Substitutions in a helical minibinder against a YdhG-like protein

The surface covered by this binder ran along a helical stretch near the N-terminus of the target, a YdhG-like domain-containing protein from Micrococcales, and extended onto nearby strands and loops. It mixed aliphatic and aromatic side chains with charged ones, and the 80-residue minibinder lay against it with two helices.

The target sequence, possibly a single domain of the protein: MSPTKKRTSTRSSEVLSDAEKAAMKETVAERRARAKGAKAEDDVAAVLAAIAKMADDDRALCARLHEVITGAAPDLAPRTWYGMPAYAKDGKVLLAVKNSGKFGMRYTSLEFQDVARLDDGSMWPVSWAVQELTTAGEKQVADLVRRAVG

The starting binder: SREEERRIRRAYEELIRDITADFVRFAQMLLREMALREDATLEEAPARVQEVVDILQDTIRELRRENRREIREQRRRDRQ

In silico complex, binder last:
Amino acid sequence: MSPTKKRTSTRSSEVLSDAEKAAMKETVAERRARAKGAKAEDDVAAVLAAIAKMADDDRALCARLHEVITGAAPDLAPRTWYGMPAYAKDGKVLLAVKNSGKFGMRYTSLEFQDVARLDDGSMWPVSWAVQELTTAGEKQVADLVRRAVG
Amino acid sequence: SREEERRIRRAYEELIRDITADFVRFAQMLLREMALREDATLEEAPARVQEVVDILQDTIRELRRENRREIREQRRRDRQ
């Protein structure tokens, strides 16, 4: 018996959420724009716009993280990455801020990438969950960012 | 010129490499999130990864077509 063609493509494509698919398309668009010479000020504006669109708790936290990160390492280039705030060194994302509401997570995470120079012996942490920023937490983030830049 | 064609090819190679790395990292993030959830199903994981791969393959195919178009345009400019 020949298999009957069944149109379940709409249900199949729901495996990745609309937010997840949008994030992948956004990173392609971000890479294309960068290859065509997008200016640094446009990238900063895109980060601030992405933060402004977040729900209130995420917005406050990510806005403060942006200030702490850029203050600690002013040579990092802010940009969006998957539509989330990210901070690049030499054209490569060094740190991404995955806000909790983006994919329905319990916490916002600071995710250091492969180029981050956080090496410490034979193993070291590269991701932190952030519920809130205390004064001590801000100092910790600033220290991590300074170390990661190398 | 051949130098300009090489520059175009290198630019597309770098773009494809960077986008591929982005998609691989995205798949890793998705799988990690699934492993942390109590109600995640094994059936979902292969399908999610497959959809990421499909989108990446479509994107790479598109970029390779663009690369070929730009090389043809450069050759046309060189013949003027």
């Amino acid at each position: 018996m020949s298999p009957t063609k069944k149109r379940t493509s709409t249900r199949s494509s729901e495996v990745l959420s609309d937010a997840e698919k949008a994030a992948m398309k956004e990173t392609v668009a971000e890479r294309r724009a960068r290859a065509k010479g997008a200016k640094a000020e446009d990238d900063v504006a895109a980060v601030l716009a992405a933060i402004a669109k977040m729900a209130d708790d995420d917005r406050a936290l990510c806005a403060r993280l942006h200030e702490v990160i850029t203050g600690a390492a002013p040579d990092l280039a802010p940009r969006t990455w998957y539509g989330m705030p990210a901070y690049a060194k030499d054209g490569k994302v060094l740190l991404a801020v995955k806000n909790s509401g983006k994919f329905g997570m319990r916490y916002t995470s600071l995710e250091f990438q492969d180029v981050a120079r956080l090496d410490d012996g034979s193993m070291w942490p590269v991701s932190w969950a952030v519920q809130e920023l205390t004064t001590a937490g801000e100092k910790q983030v600033a220290d991590l960012v300074r170390r990661a830049v190398g | 010129s051949r130098e300009e064609e090489r520059r175009i090819r290198r630019a597309y190679e770098e773009l494809i490499r960077d986008i591929t790395a982005d998609f691989v990292r995205f798949a890793q993030m998705l799988l990690r999130e699934m492993a942390l959830r109590e109600d995640a199903t094994l059936e979902e994981a292969p399908a999610r990864v497959q959809e990421v791969v499909d989108i990446l393959q479509d994107t790479i195919r598109e970029l390779r077509r663009e690369n070929r178009r730009e090389i043809r345009e450069q050759r046309r400019r060189d013949r003027q």

All structures here were modeled, and every verdict on binding is a prediction drawn from the modeled interface, not a measurement. Each step was compared with the parent sequence, meaning the best design up to that point. Target residues are labeled as such, and all others belong to the binder.

1. E51→A was computed to be strongly favorable. In helix 2, the glutamate had rested against target L16 and hydrogen-bonded to its backbone. Alanine gave up that bond but stayed against target L16, and both it and I55 now touched target S12. A small side chain may have let the helices settle together without partly burying a charge. The substitution was carried forward.

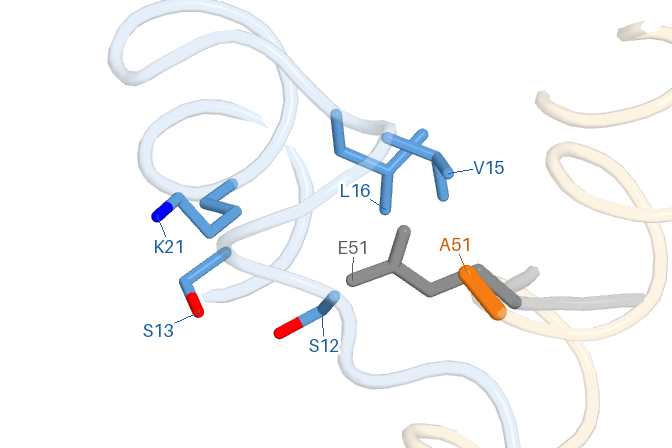
E51→A near target S12, V15 and L16, with the old side chain in gray, the new one in orange and target residues in blue. Each close-up shows one of several predicted models, with close polar atoms joined by dashes; a bond that most other predictions lack is treated as absent in the text.

2. E44→Q was predicted to be strongly deleterious. Neither side chain at this helix 2 position made a lasting contact with the target. Elsewhere, L15 lost its contact with target R32 while a few new contacts appeared, and these shifts did not explain so large a penalty.

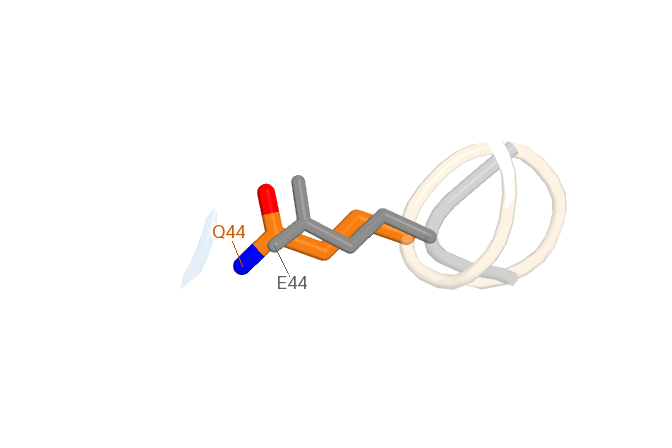
E44→Q, with no target residue close enough to be drawn.

3. For D22→S + L30→R, both in helix 1, the predicted effect was positive. Serine gave up the aspartate's salt bridge to target R31 and hydrogen bond to target W81, but kept the bond to target T27 and added one to target Y82 alongside the existing backbone bond. Where leucine had only leaned on target E20, arginine formed a salt bridge with it and also reached target F103. Pairing that acid with a base was a plausible gain, although neither substitution was tested alone. Both joined A51 in the parent sequence.

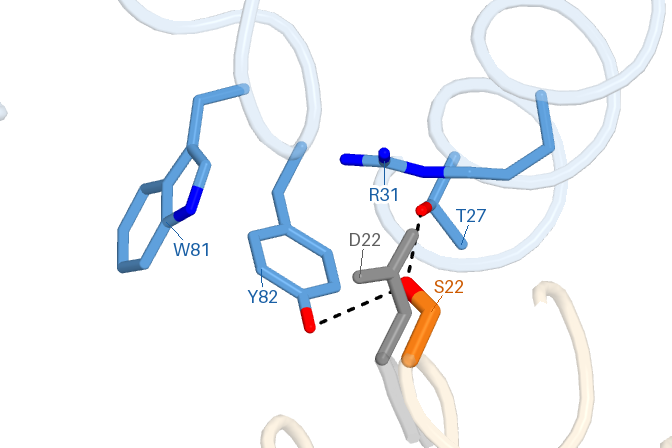
D22→S beside target T27, R31, W81 and Y82.

4. I55→T was predicted to be neutral and was not kept. The smaller, more polar threonine still met target M24 from helix 2 but no longer reached target S12, suggesting that this second contact added little.

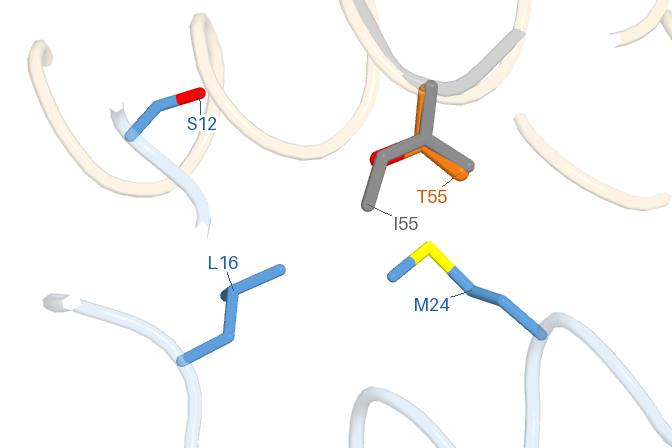
I55→T with target S12, L16 and M24.

5. I19→D + A51→L was computed to be highly unfavorable. I19 had lain against target V28 and R31, and A51 against target S12 and L16, but the variant could not be placed reliably on the target. Aspartate may have spoiled a nonpolar contact, or leucine may have crowded a space that suited alanine.

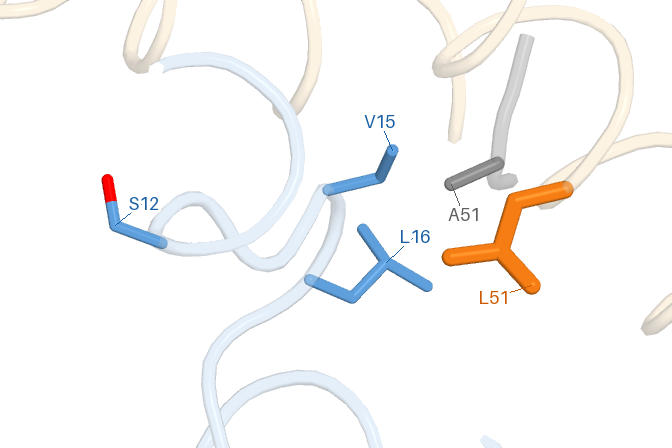
A51→L next to target S12, V15 and L16.

6. The predicted effect of R30→K + E66→D was strongly negative. Both salt bridges survived, to target E20 and target R32 respectively. However, lysine lacked the arginine's contact with target F103, F26 also lost that ring, and M29 parted from target K98. Side-chain reach and shape seemed to matter beyond charge, though the blame could not be assigned to either substitution.

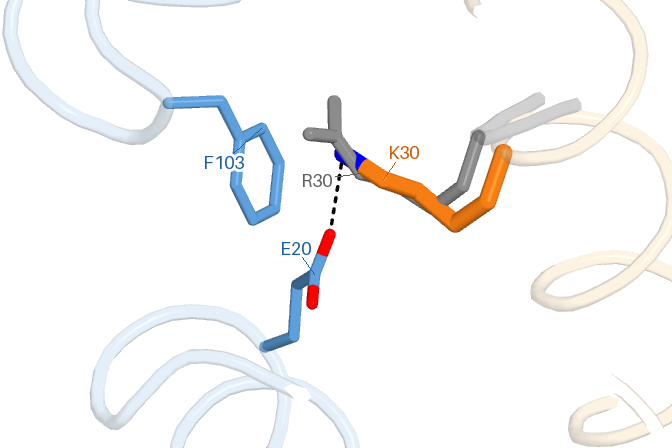
R30→K with target E20 and F103.

7. F23→L + V52→I was predicted to be deleterious. The phenylalanine in helix 1 had spanned target M24, T27 and V28, whereas leucine reached only the methionine. In helix 2, isoleucine retained the valine's contacts with target L16 and M24. Loss of the broad ring was therefore the likelier cause, though it was not isolated.

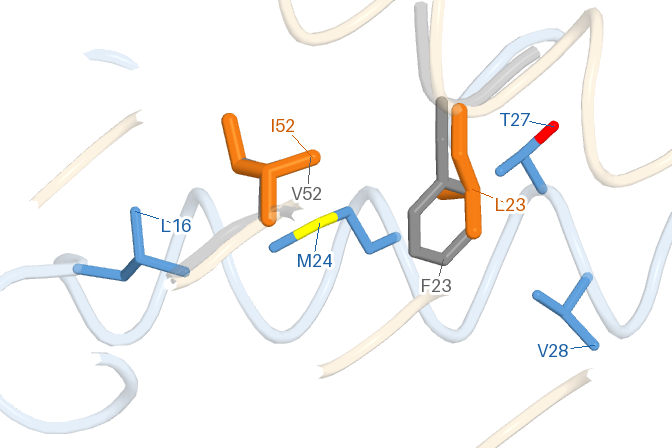
F23→L + V52→I against target L16, M24, T27 and V28.

8. R30→L + R48→H was computed to be unfavorable. Both arginines had formed salt bridges with target E20, and neither replacement did. Histidine, in helix 2, still touched target V15 but lost the hydrogen bond to its backbone and the contact with target L16. Leaving the acid without these partners probably contributed.

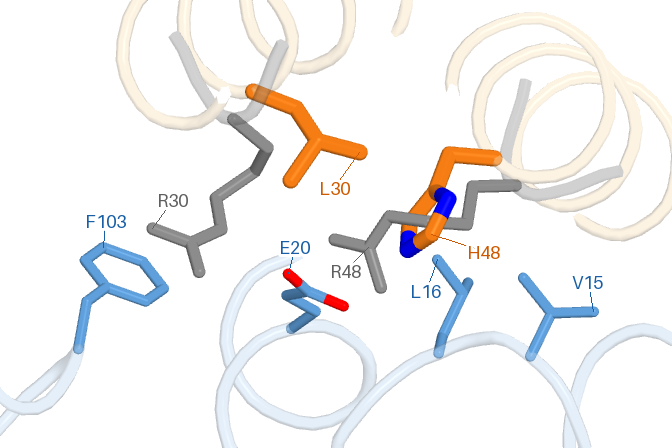
R30→L + R48→H around target V15, L16, E20 and F103.

9. With R25→L + E33→W, the predicted effect was negative. Leucine removed a positive charge that helix 1 had held near target R31, but only grazed target W81 and Y82. Tryptophan stayed against target M105 while forfeiting the glutamate's salt bridge to target K98. That loss may have outweighed any relief from repulsion.

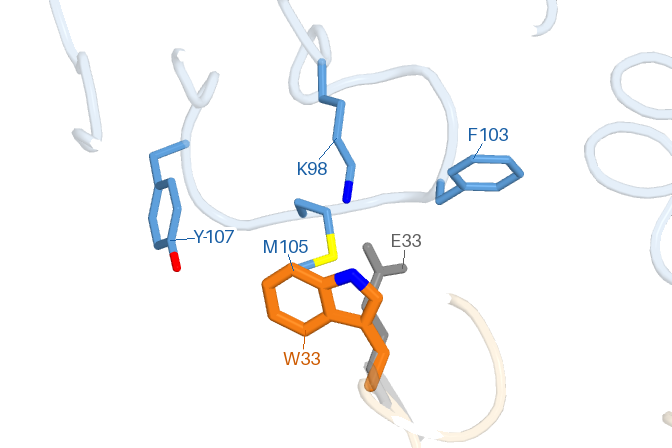
E33→W among target K98, F103, M105 and Y107.

10. R25→M + F26→R was predicted to be severely deleterious. R25 had sat near target R31, while F26 had nestled among target E20, A23, M24, Y82 and F103. No dependable bound arrangement emerged for the variant. Forcing a charge into the ring's largely nonpolar site was the more plausible cause.

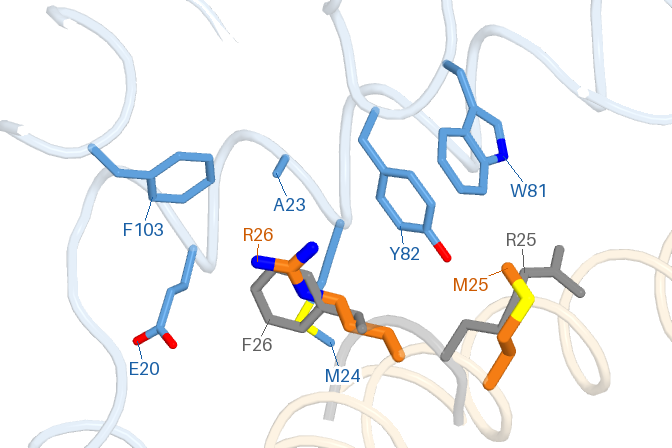
R25→M + F26→R with target E20, A23, M24, W81, Y82 and F103.

11. L63→M was computed to be neutral, so the parent sequence stayed. Leucine and methionine alike only brushed target R32 from helix 2, consistent with a position at the rim of the interface.

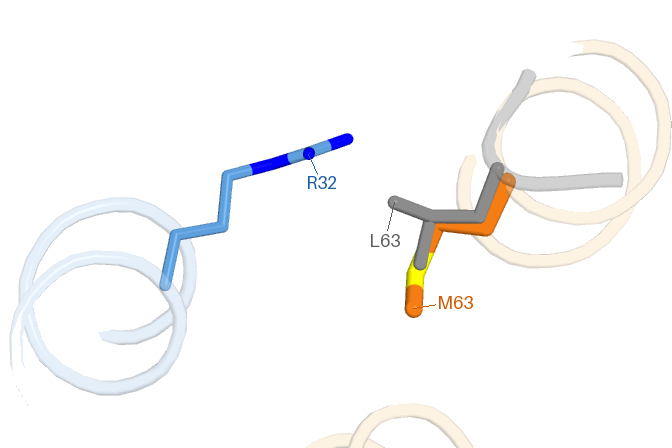
L63→M near target R32.

12. The predicted effect of D18→Q + E43→D was negligible, and neither was retained. In helix 1, glutamine hydrogen-bonded to target R31, which aspartate had simply touched. Nearby, S22 traded a hydrogen bond to target Y82 for one to target R31, so gains and losses may have canceled. Loop position 43 had no persistent target contact in either form.

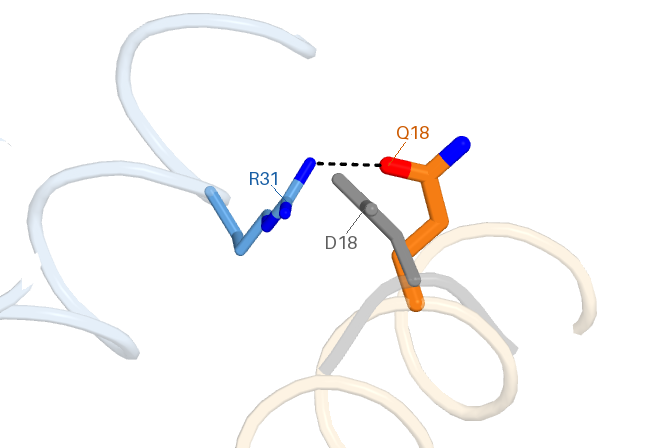
D18→Q beside target R31.

13. I19→Y + S22→R was computed to be strongly unfavorable. The isoleucine had fitted against target V28 and R31, and the serine had bonded to target T27 and Y82. The variant gave no trustworthy complex to inspect, but two much larger side chains on one face of helix 1 could well have obstructed its approach.

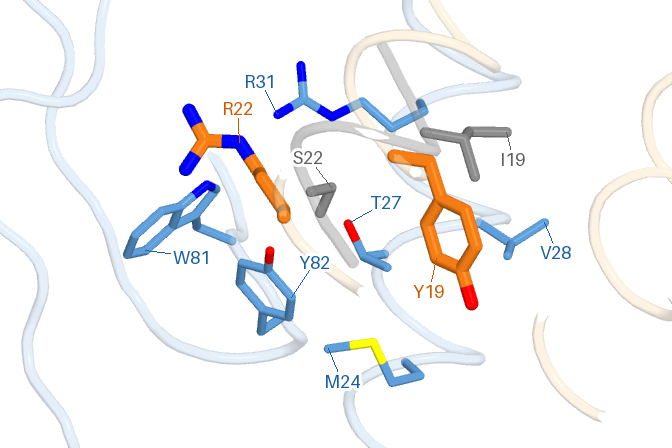
I19→Y + S22→R facing target T27, V28, R31, W81 and Y82.

14. R48→S was predicted to be highly deleterious. Arginine had combined a salt bridge to target E20, a hydrogen bond to the backbone of target V15, and packing against target V15 and L16. Serine kept only a glancing contact with the valine, and F26 and M29 lost contacts too. This single substitution suggested that the long, charged side chain helped seat the whole binder.

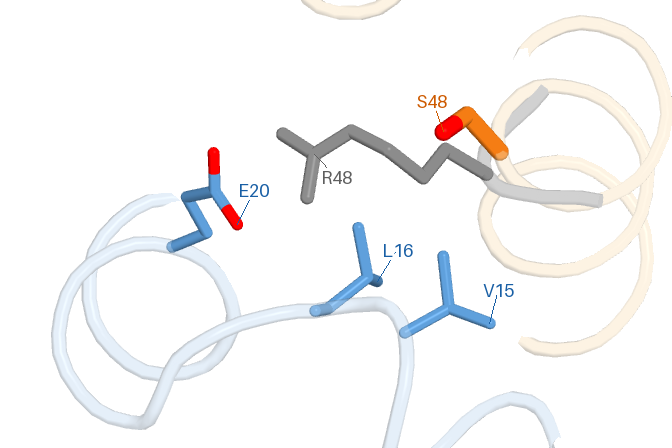
R48→S with target V15, L16 and E20.

15. E66→Q was predicted to be neutral and was not adopted. The salt bridge from helix 2 to target R32 became a hydrogen bond, so a polar side chain of the same length apparently sufficed without the charge.

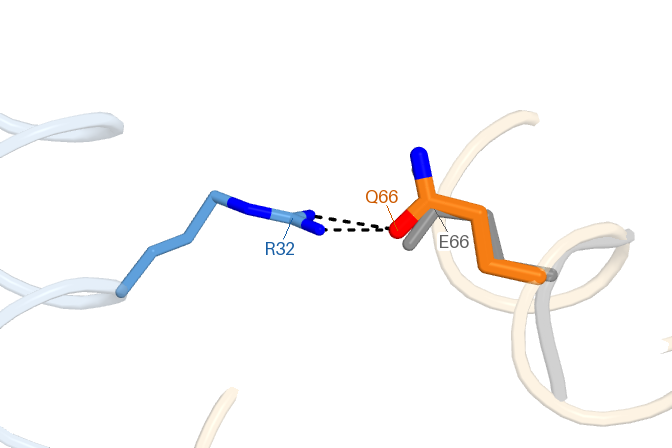
E66→Q next to target R32.

16. For S22→D + F26→I, the predicted effect was strongly negative. The modeled placement was too uncertain to show what became of the serine's bonds to target T27 and Y82, or of the site the ring had filled. Aspartate had been compatible with a defined interface in the starting binder, so suspicion fell mainly on isoleucine, which was probably too short to bridge target M24, Y82 and F103.

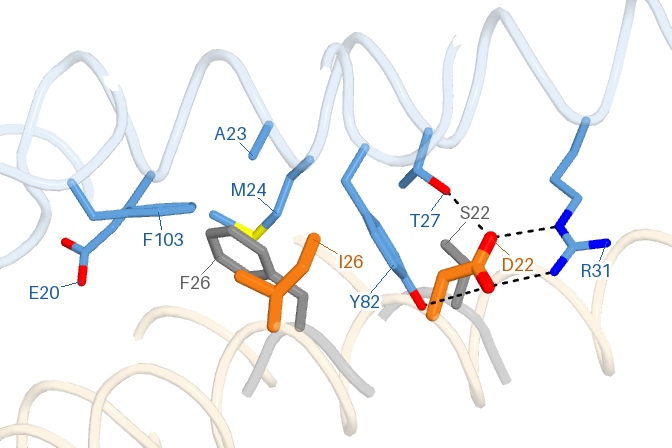
S22→D + F26→I among target E20, A23, M24, T27, R31, Y82 and F103.

The best design overall came from step 3 and carried D22→S + L30→R + E51→A. Relative to the start, this combination was computed to be strongly favorable, and its interface was modeled with confidence.

The final binder: SREEERRIRRAYEELIRDITASFVRFAQMRLREMALREDATLEEAPARVQAVVDILQDTIRELRRENRREIREQRRRDRQ

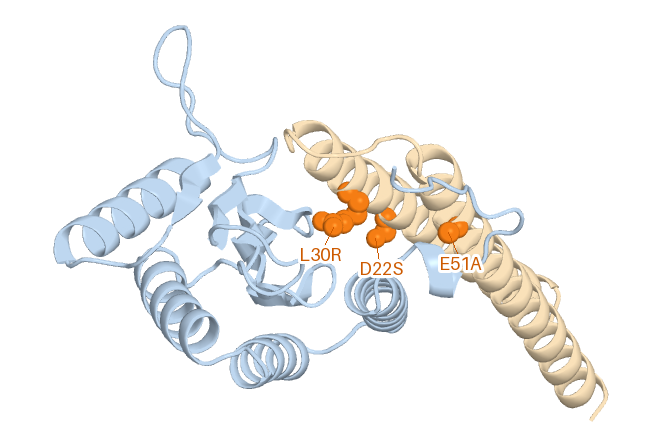
The whole final complex, with the target in pale blue, the binder in pale orange and the side chains that differ from the start as orange spheres.

Against this target, the predictions favored a nonpolar core on helix 1: F26 between target M24, Y82 and F103, F23 along target M24, T27 and V28, and I19 against target V28. Around it they favored a small hydrogen-bonding residue at 22, arginine at 30 for target E20 and F103, and glutamate at 33 for target K98. These preferences all came from paired substitutions, so each remains an inference.

The clearest evidence lay in helix 2, where single substitutions favored alanine over glutamate at 51, beside target S12 and L16, and arginine at 48, reaching target V15 and E20. Glutamate at 44 was also preferred, for reasons the contacts did not reveal, while positions 55, 63 and 66 tolerated threonine, methionine and glutamine respectively. The predictions argued against replacing the core phenylalanines, putting charge or bulk at 19, 22 or 51, stripping target E20 of its arginine partners, and assuming that a substitution is harmless because it preserves charge.